# Side-chain swaps in a nanobody against phosphoglycerate mutase

The target was phosphoglycerate mutase from Flavobacterium: MTHNQPLNATTLFLIRHAEKLDDTKNTTLSAEGFERAEFWKNYFKDTKIDSFYSSGFQRARRTCQPMAFERDQQVNIYKNHQMDLKKIIEKKKGKTLLIVGHSNRIPTFINTLLGQEKYPEITEPEFGNLYIIKEIDGEISSQLIVPKKEENASV

The starting nanobody, numbered sequentially along its chain: QVQLQESGGGLVQTGGSLRLSCKASGRPFSEMDMAWSRQAPGKQREFVASINWEDDSTYYSGSVKGRFTVSRDNAKETVYLQMNDLKPEDSAVYYCAALVLEDAGDIYILRRYWGRGTQVTVSS

Structure prediction before any mutation:
């Protein structure tokens, strides 16, 4: 028997929406933002993603739209700017998810899950952060990376 | 609930042009993001272009950028794909898609609906 991977590993990828066009309430992506959406599509091209989650804002939806569309997958829109990562992990055991959110929410979602203030609020124009949460047999780990243009997701 | 009907496919020579249309019905057209994809025999379906209902912003795959233009006519409830400078590698079945926000209780789902497709064949 050559089974190398735990069948119940749950993986969450969390990213901020890409660069926005302007400061209006429901603005779209800038030209740079569309390039970053393409970057994420290519970065995850060999990674199975079982579900996509996004806020309702178009800048968030359009950040994952290229890859979700190409995969013939729908996007789940979380309501009221709230997401309980513990409940998501419980519902989606053994699955891999991509979650697109906002600078003032993603660290809060993760810190609440971890029970500690590990990640600061994203207060700079940081659009390249990738937060990786893994749950294996009740144990949760987290890491933050900033992928380079020529890297692919290894997870 | 959403129905999509593509038209305008056919045979065209290399370097030629073709315009595809997709008529949408079943839900208000102003609530739909519209997109095009294509699938050649033996290959996976690939994204071609999309247009956002909120502000008509567009997005193109690298393989068609600069040659194809997506647009919409809300009065006719129709999305178009203008294909210029066609190449043999553009030969495929072209599918129209609609992305519609649906309320699913605790979340919304951005659901995708597909048309039946229209064949485009580019000869040398």

All structures and binding effects here were computed, not observed in experiments.

1. Carrying Ser50Thr in CDR2, the first candidate was predicted to bind about as well as the starting design. Both side chains only grazed the target's Arg62 and Gln65, so the extra methyl group added little. Ser50 stayed.

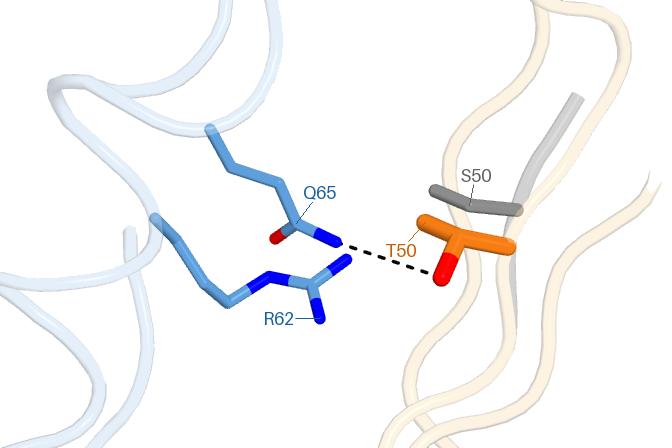
Ser50Thr near Arg62 and Gln65, with the old side chain in gray, the new one in orange and target residues in blue. Each close-up shows one of several predicted models, with close polar atoms joined by dashes; the description keeps to bonds found in a majority of the models.

2. Next came Arg112Ile in CDR3, and predicted affinity improved greatly. Arginine had formed a salt bridge with the target's Asp72 and hydrogen bonds to nearby backbone. Isoleucine gave these up but still packed against target Phe69 and Asp72, while binder Leu99 gained contact with target Gln65. A compact hydrophobic group may suit the surroundings of Phe69 better than a flexible, charged one that is costly to strip of water. This became the best design so far.

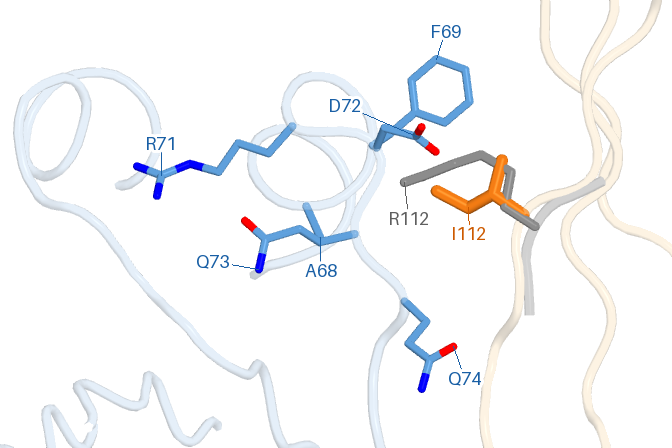
Arg112Ile beside target Phe69, Asp72 and Gln73.

3. Modelling Asn52Ser in CDR2 suggested better binding. Serine kept asparagine's hydrogen bond to target Gln58 but no longer pressed against target Arg62. The shorter side chain may have eased crowding, though the contacts alone did not explain the gain. The swap was kept.

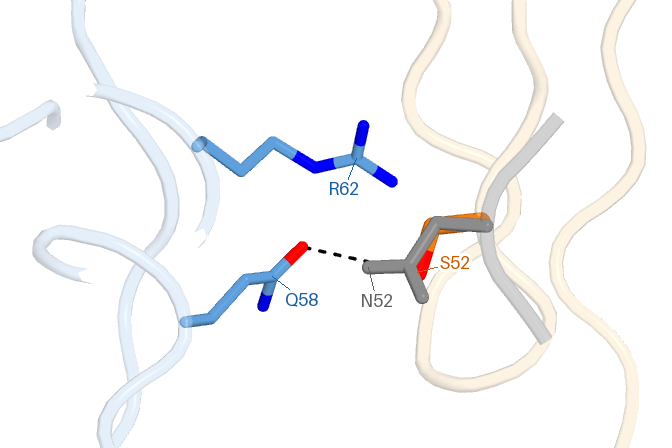
Asn52Ser near target Gln58 and Arg62.

4. With Asp33Glu + Arg111Tyr, the binder was expected to improve on the best design so far. In CDR1, aspartate had hardly reached target Arg62, whereas the longer glutamate formed salt bridges with Arg61 and Arg62. In CDR3, tyrosine packed against target Gln74, which arginine had only brushed. Either change could have helped, and both were carried forward.

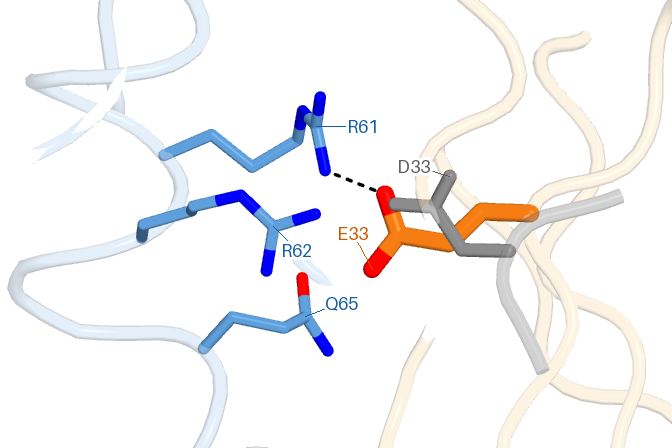
Asp33Glu beside target Arg61, Arg62 and Gln65.

5. For Ser50Ile + Ile107Ala, computed affinity held steady. By now Ser50 was hydrogen-bonded to target Arg62, and isoleucine replaced that bond with packing. In CDR3, alanine lost isoleucine's contact with target Asn76. The binder's Asp55 and Leu99 also let go of target Gln58 and Gln65, respectively. These losses were apparently minor or offset, and neither swap was kept.

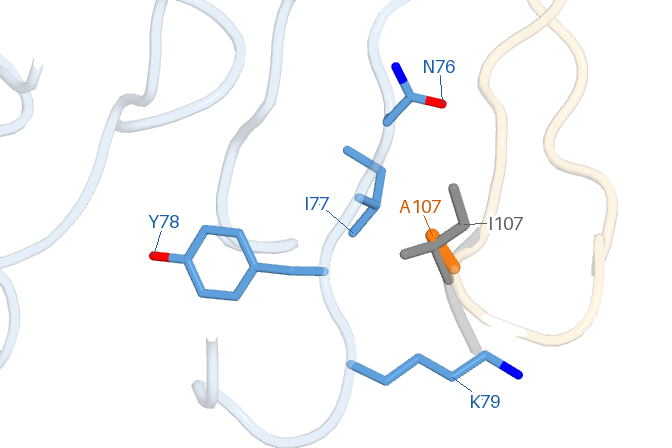
Ile107Ala near the target stretch from Asn76 to Lys79.

6. Modelling Tyr111Arg + Ile112Arg pointed to far poorer binding. Arg111 hydrogen-bonded to target Gln74, and Arg112 regained its salt bridge with target Asp72, along with hydrogen bonds to the target backbone. Elsewhere, binder Arg45 lost its packing on target Glu70, as did Leu99 on Gln65. Given the second candidate, position 112 was the likelier cause, although both residues changed together. The pair was dropped.

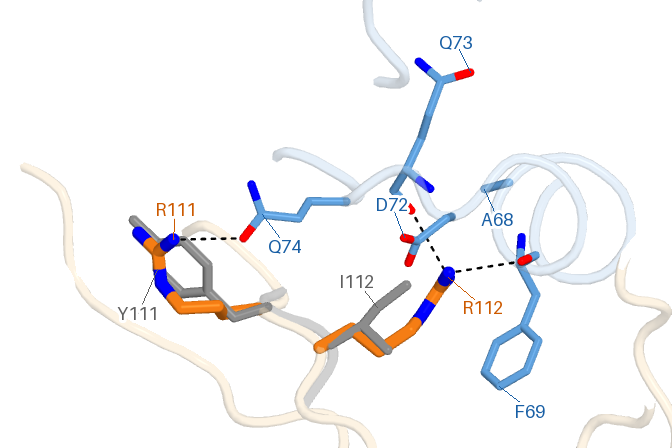
Tyr111Arg + Ile112Arg beside target Phe69, Asp72 and Gln74.

7. Carrying Tyr59Trp in CDR2, the binder was predicted to match the best design so far. Tyrosine had packed against target Phe34 and Pro66, but tryptophan held only Phe34, while binder Glu54 gained contact with target Gln58. The larger ring seemed to offer no better fit and was not adopted.

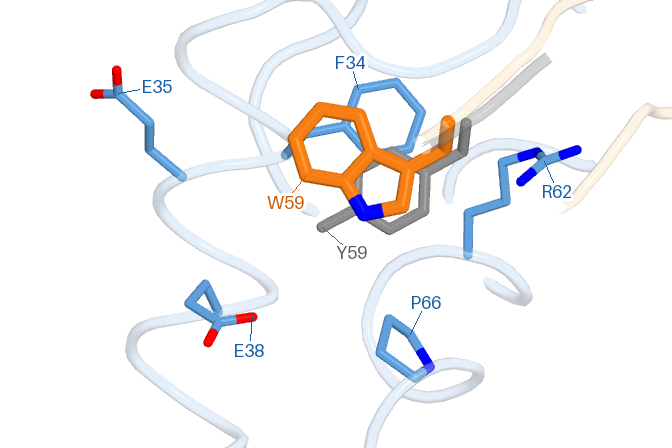
Tyr59Trp near target Phe34, Arg62 and Pro66.

8. Ile51Leu followed, also in CDR2, with expected affinity maintained. Isoleucine had only skimmed target Arg62, and leucine made no lasting target contact. Neighbouring contacts shifted: binder Ser52 gained a hydrogen bond to target Arg62, and Ser57 lost one to Gln58. Position 51 appeared peripheral to the interface, and isoleucine stayed.

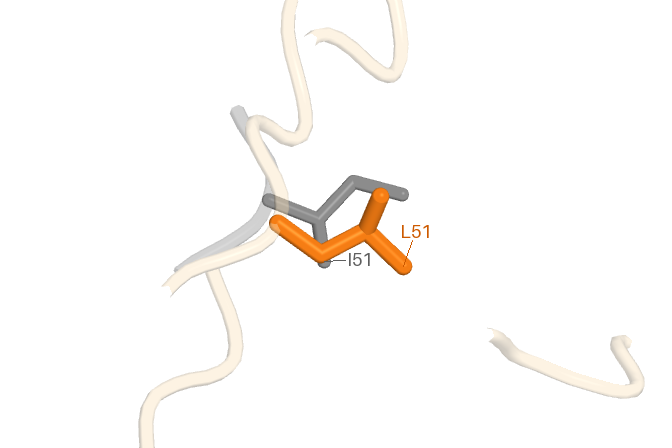
Ile51Leu, with no target residue close enough to be drawn.

9. The calculations for Ser52Thr + Tyr108Arg suggested essentially unchanged binding. Ser52 now sat only loosely against target Gln58, Arg61 and Arg62, as did threonine. In CDR3, arginine preserved tyrosine's packing on target Ile77 and Lys79 and its backbone hydrogen bond with Ile77. Such a bond needs no particular side chain, which may explain the tolerance. Neither swap was retained.

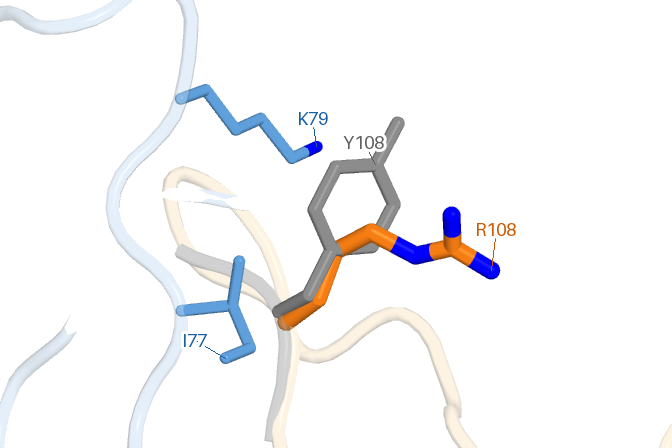
Tyr108Arg beside target Ile77 and Lys79.

10. With Pro28Thr + Tyr59Gln, the candidate was predicted to bind better than the best design so far. Position 28 in CDR1 made no sustained target contact either way. Gln59 kept tyrosine's packing on target Phe34 and Pro66, and its amide added hydrogen bonds to the side chain and backbone of target Arg62. Binder Ser57 also bonded to Arg62, while Glu33 lost its salt bridge there. Glutamine offered the more visible explanation, but an indirect effect of Thr28 could not be excluded. Both swaps were kept.

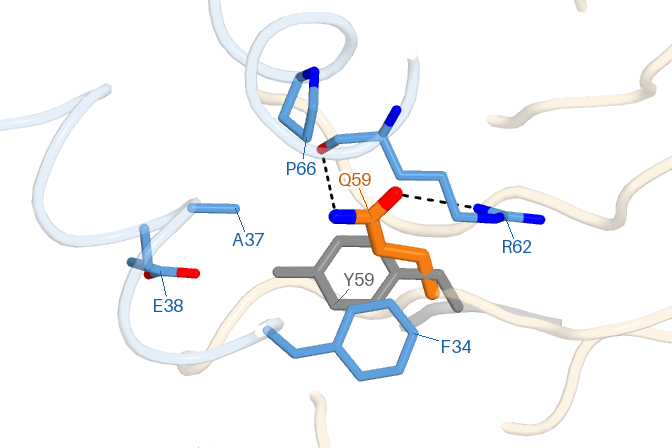
Tyr59Gln among target Phe34, Arg62 and Pro66.

11. Then came Tyr111Thr, and modelled affinity stayed about level. The much smaller threonine still packed against target Gln74, suggesting that this contact did not require an aromatic ring. Tyr111 remained.

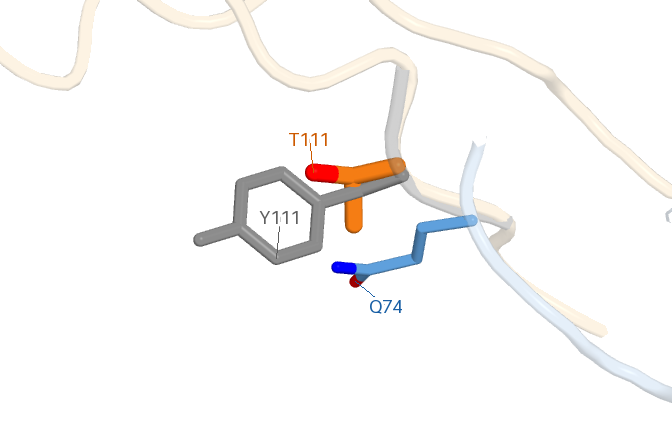
Tyr111Thr beside target Gln74.

12. Modelling Ile109Ser in CDR3 indicated similar binding. Serine traded isoleucine's packing on target Gln74 for a hydrogen bond to target Asn76, and binder Tyr108 lost its packing on Ile77. This polar stretch of the target seemed to accept either chemistry. The swap was not kept.

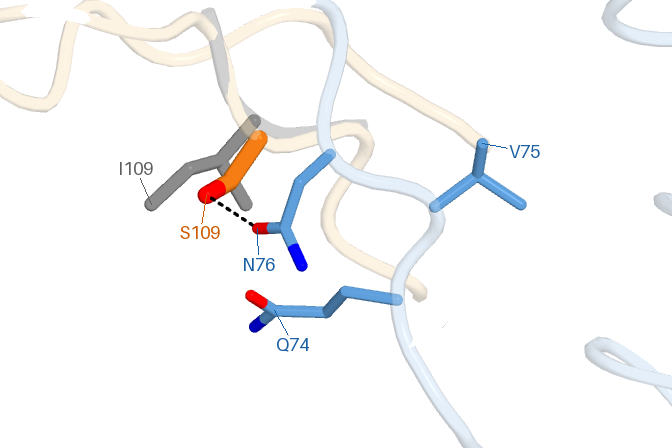
Ile109Ser near target Gln74, Val75 and Asn76.

13. Carrying Tyr108Phe + Leu110Phe in CDR3, the binder was expected to be on a par with the best design so far. Both positions kept their backbone hydrogen bonds to the target strand, at Ile77 and Val75 respectively. Phe108 packed as tyrosine had, and Phe110 added packing on target Gln65 and Val75. The extra contact brought no evident benefit, and the pair was set aside.

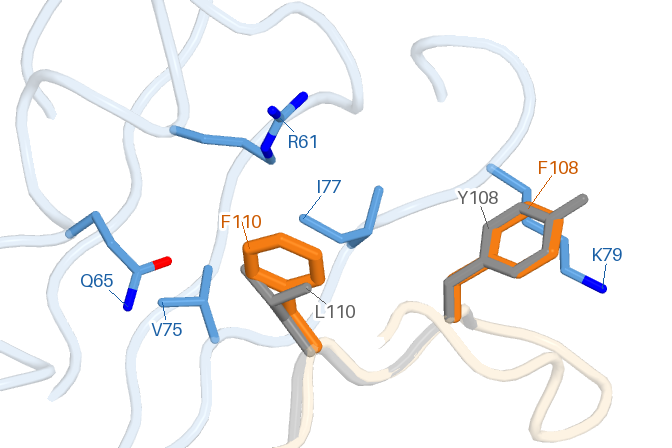
Tyr108Phe + Leu110Phe near target Gln65, Val75, Ile77 and Lys79.

14. For Ala35Val in CDR1, predicted affinity worsened. Both residues packed against target Phe69, but with valine the binder's framework lost Arg45's packing on target Glu70 and Gly62's backbone hydrogen bond to target Glu38. The branched side chain may have crowded Phe69 and nudged the framework away. Ala35 stayed.

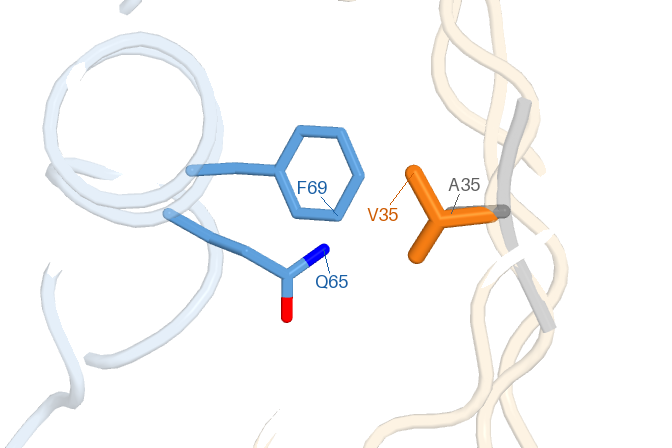
Ala35Val beside target Gln65 and Phe69.

15. The calculations for Asp103Gln + Asp106Met in CDR3 suggested little change in binding. Gln103 lost aspartate's salt bridge with target Lys79, and binder Gly105 and Tyr108 lost their contacts with that lysine too. Position 106 only brushed the target in either form, while binder Leu101 gained packing on target Ile77. The Lys79 contacts therefore seemed dispensable or easily compensated. Neither swap was adopted.

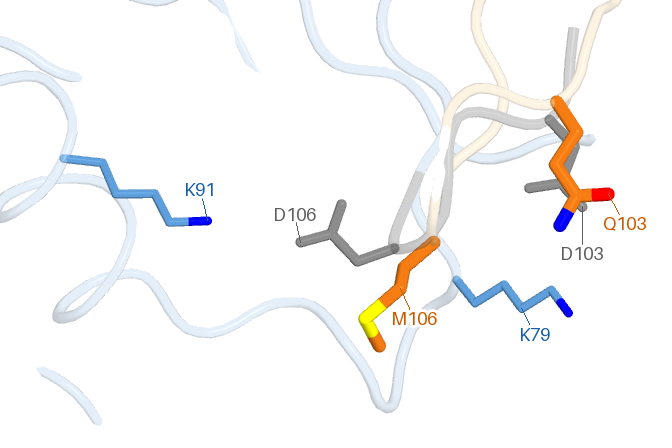
Asp103Gln + Asp106Met near target Lys79 and Lys91.

The best design overall was the tenth candidate, carrying Pro28Thr + Asp33Glu + Asn52Ser + Tyr59Gln + Arg111Tyr + Arg112Ile. It was predicted to bind far better than the starting nanobody, with a confidently modelled interface.

Its sequence: QVQLQESGGGLVQTGGSLRLSCKASGRTFSEMEMAWSRQAPGKQREFVASISWEDDSTQYSGSVKGRFTVSRDNAKETVYLQMNDLKPEDSAVYYCAALVLEDAGDIYILYIYWGRGTQVTVSS

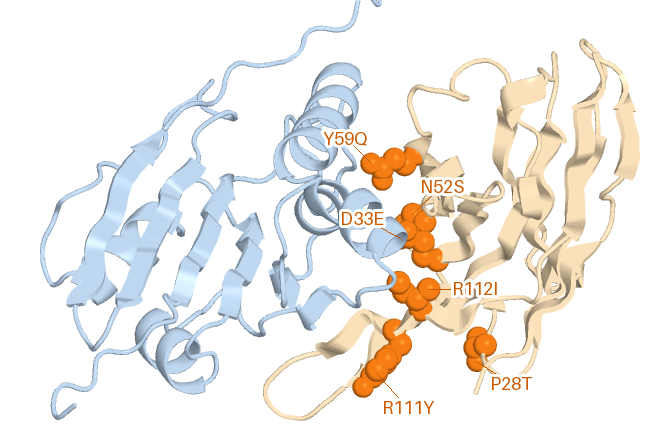
The final complex, with the target in pale blue, the binder in pale orange and side chains that differ from the start as orange spheres.

For this target, the predictions favor a snug, largely hydrophobic cradle for its Phe69, built from binder Ala35, Ser37, Phe47, Ala97, Leu99, Ile112 and Trp114. The clearest preferences were isoleucine at 112 and a small residue at 35. Arginine at 112, despite its salt bridge, and valine at 35 are the choices to avoid.

Against the target's Gln58, Arg61 and Arg62, the models favor acidic and hydrogen-bonding side chains. The best design supplied Glu33 and Glu54 for Arg61, a small serine at 52, and Ser57 and Gln59 for Arg62, although the swaps at 33 and 59 were each tested only alongside another change.

Along the target strand from Val75 to Ile77, binder positions 108 and 110 paired through their backbones, and the side chains tried from 107 to 111 mostly mattered little. The predictions favor preserving that pairing, with no sign that extra bulk there improves binding.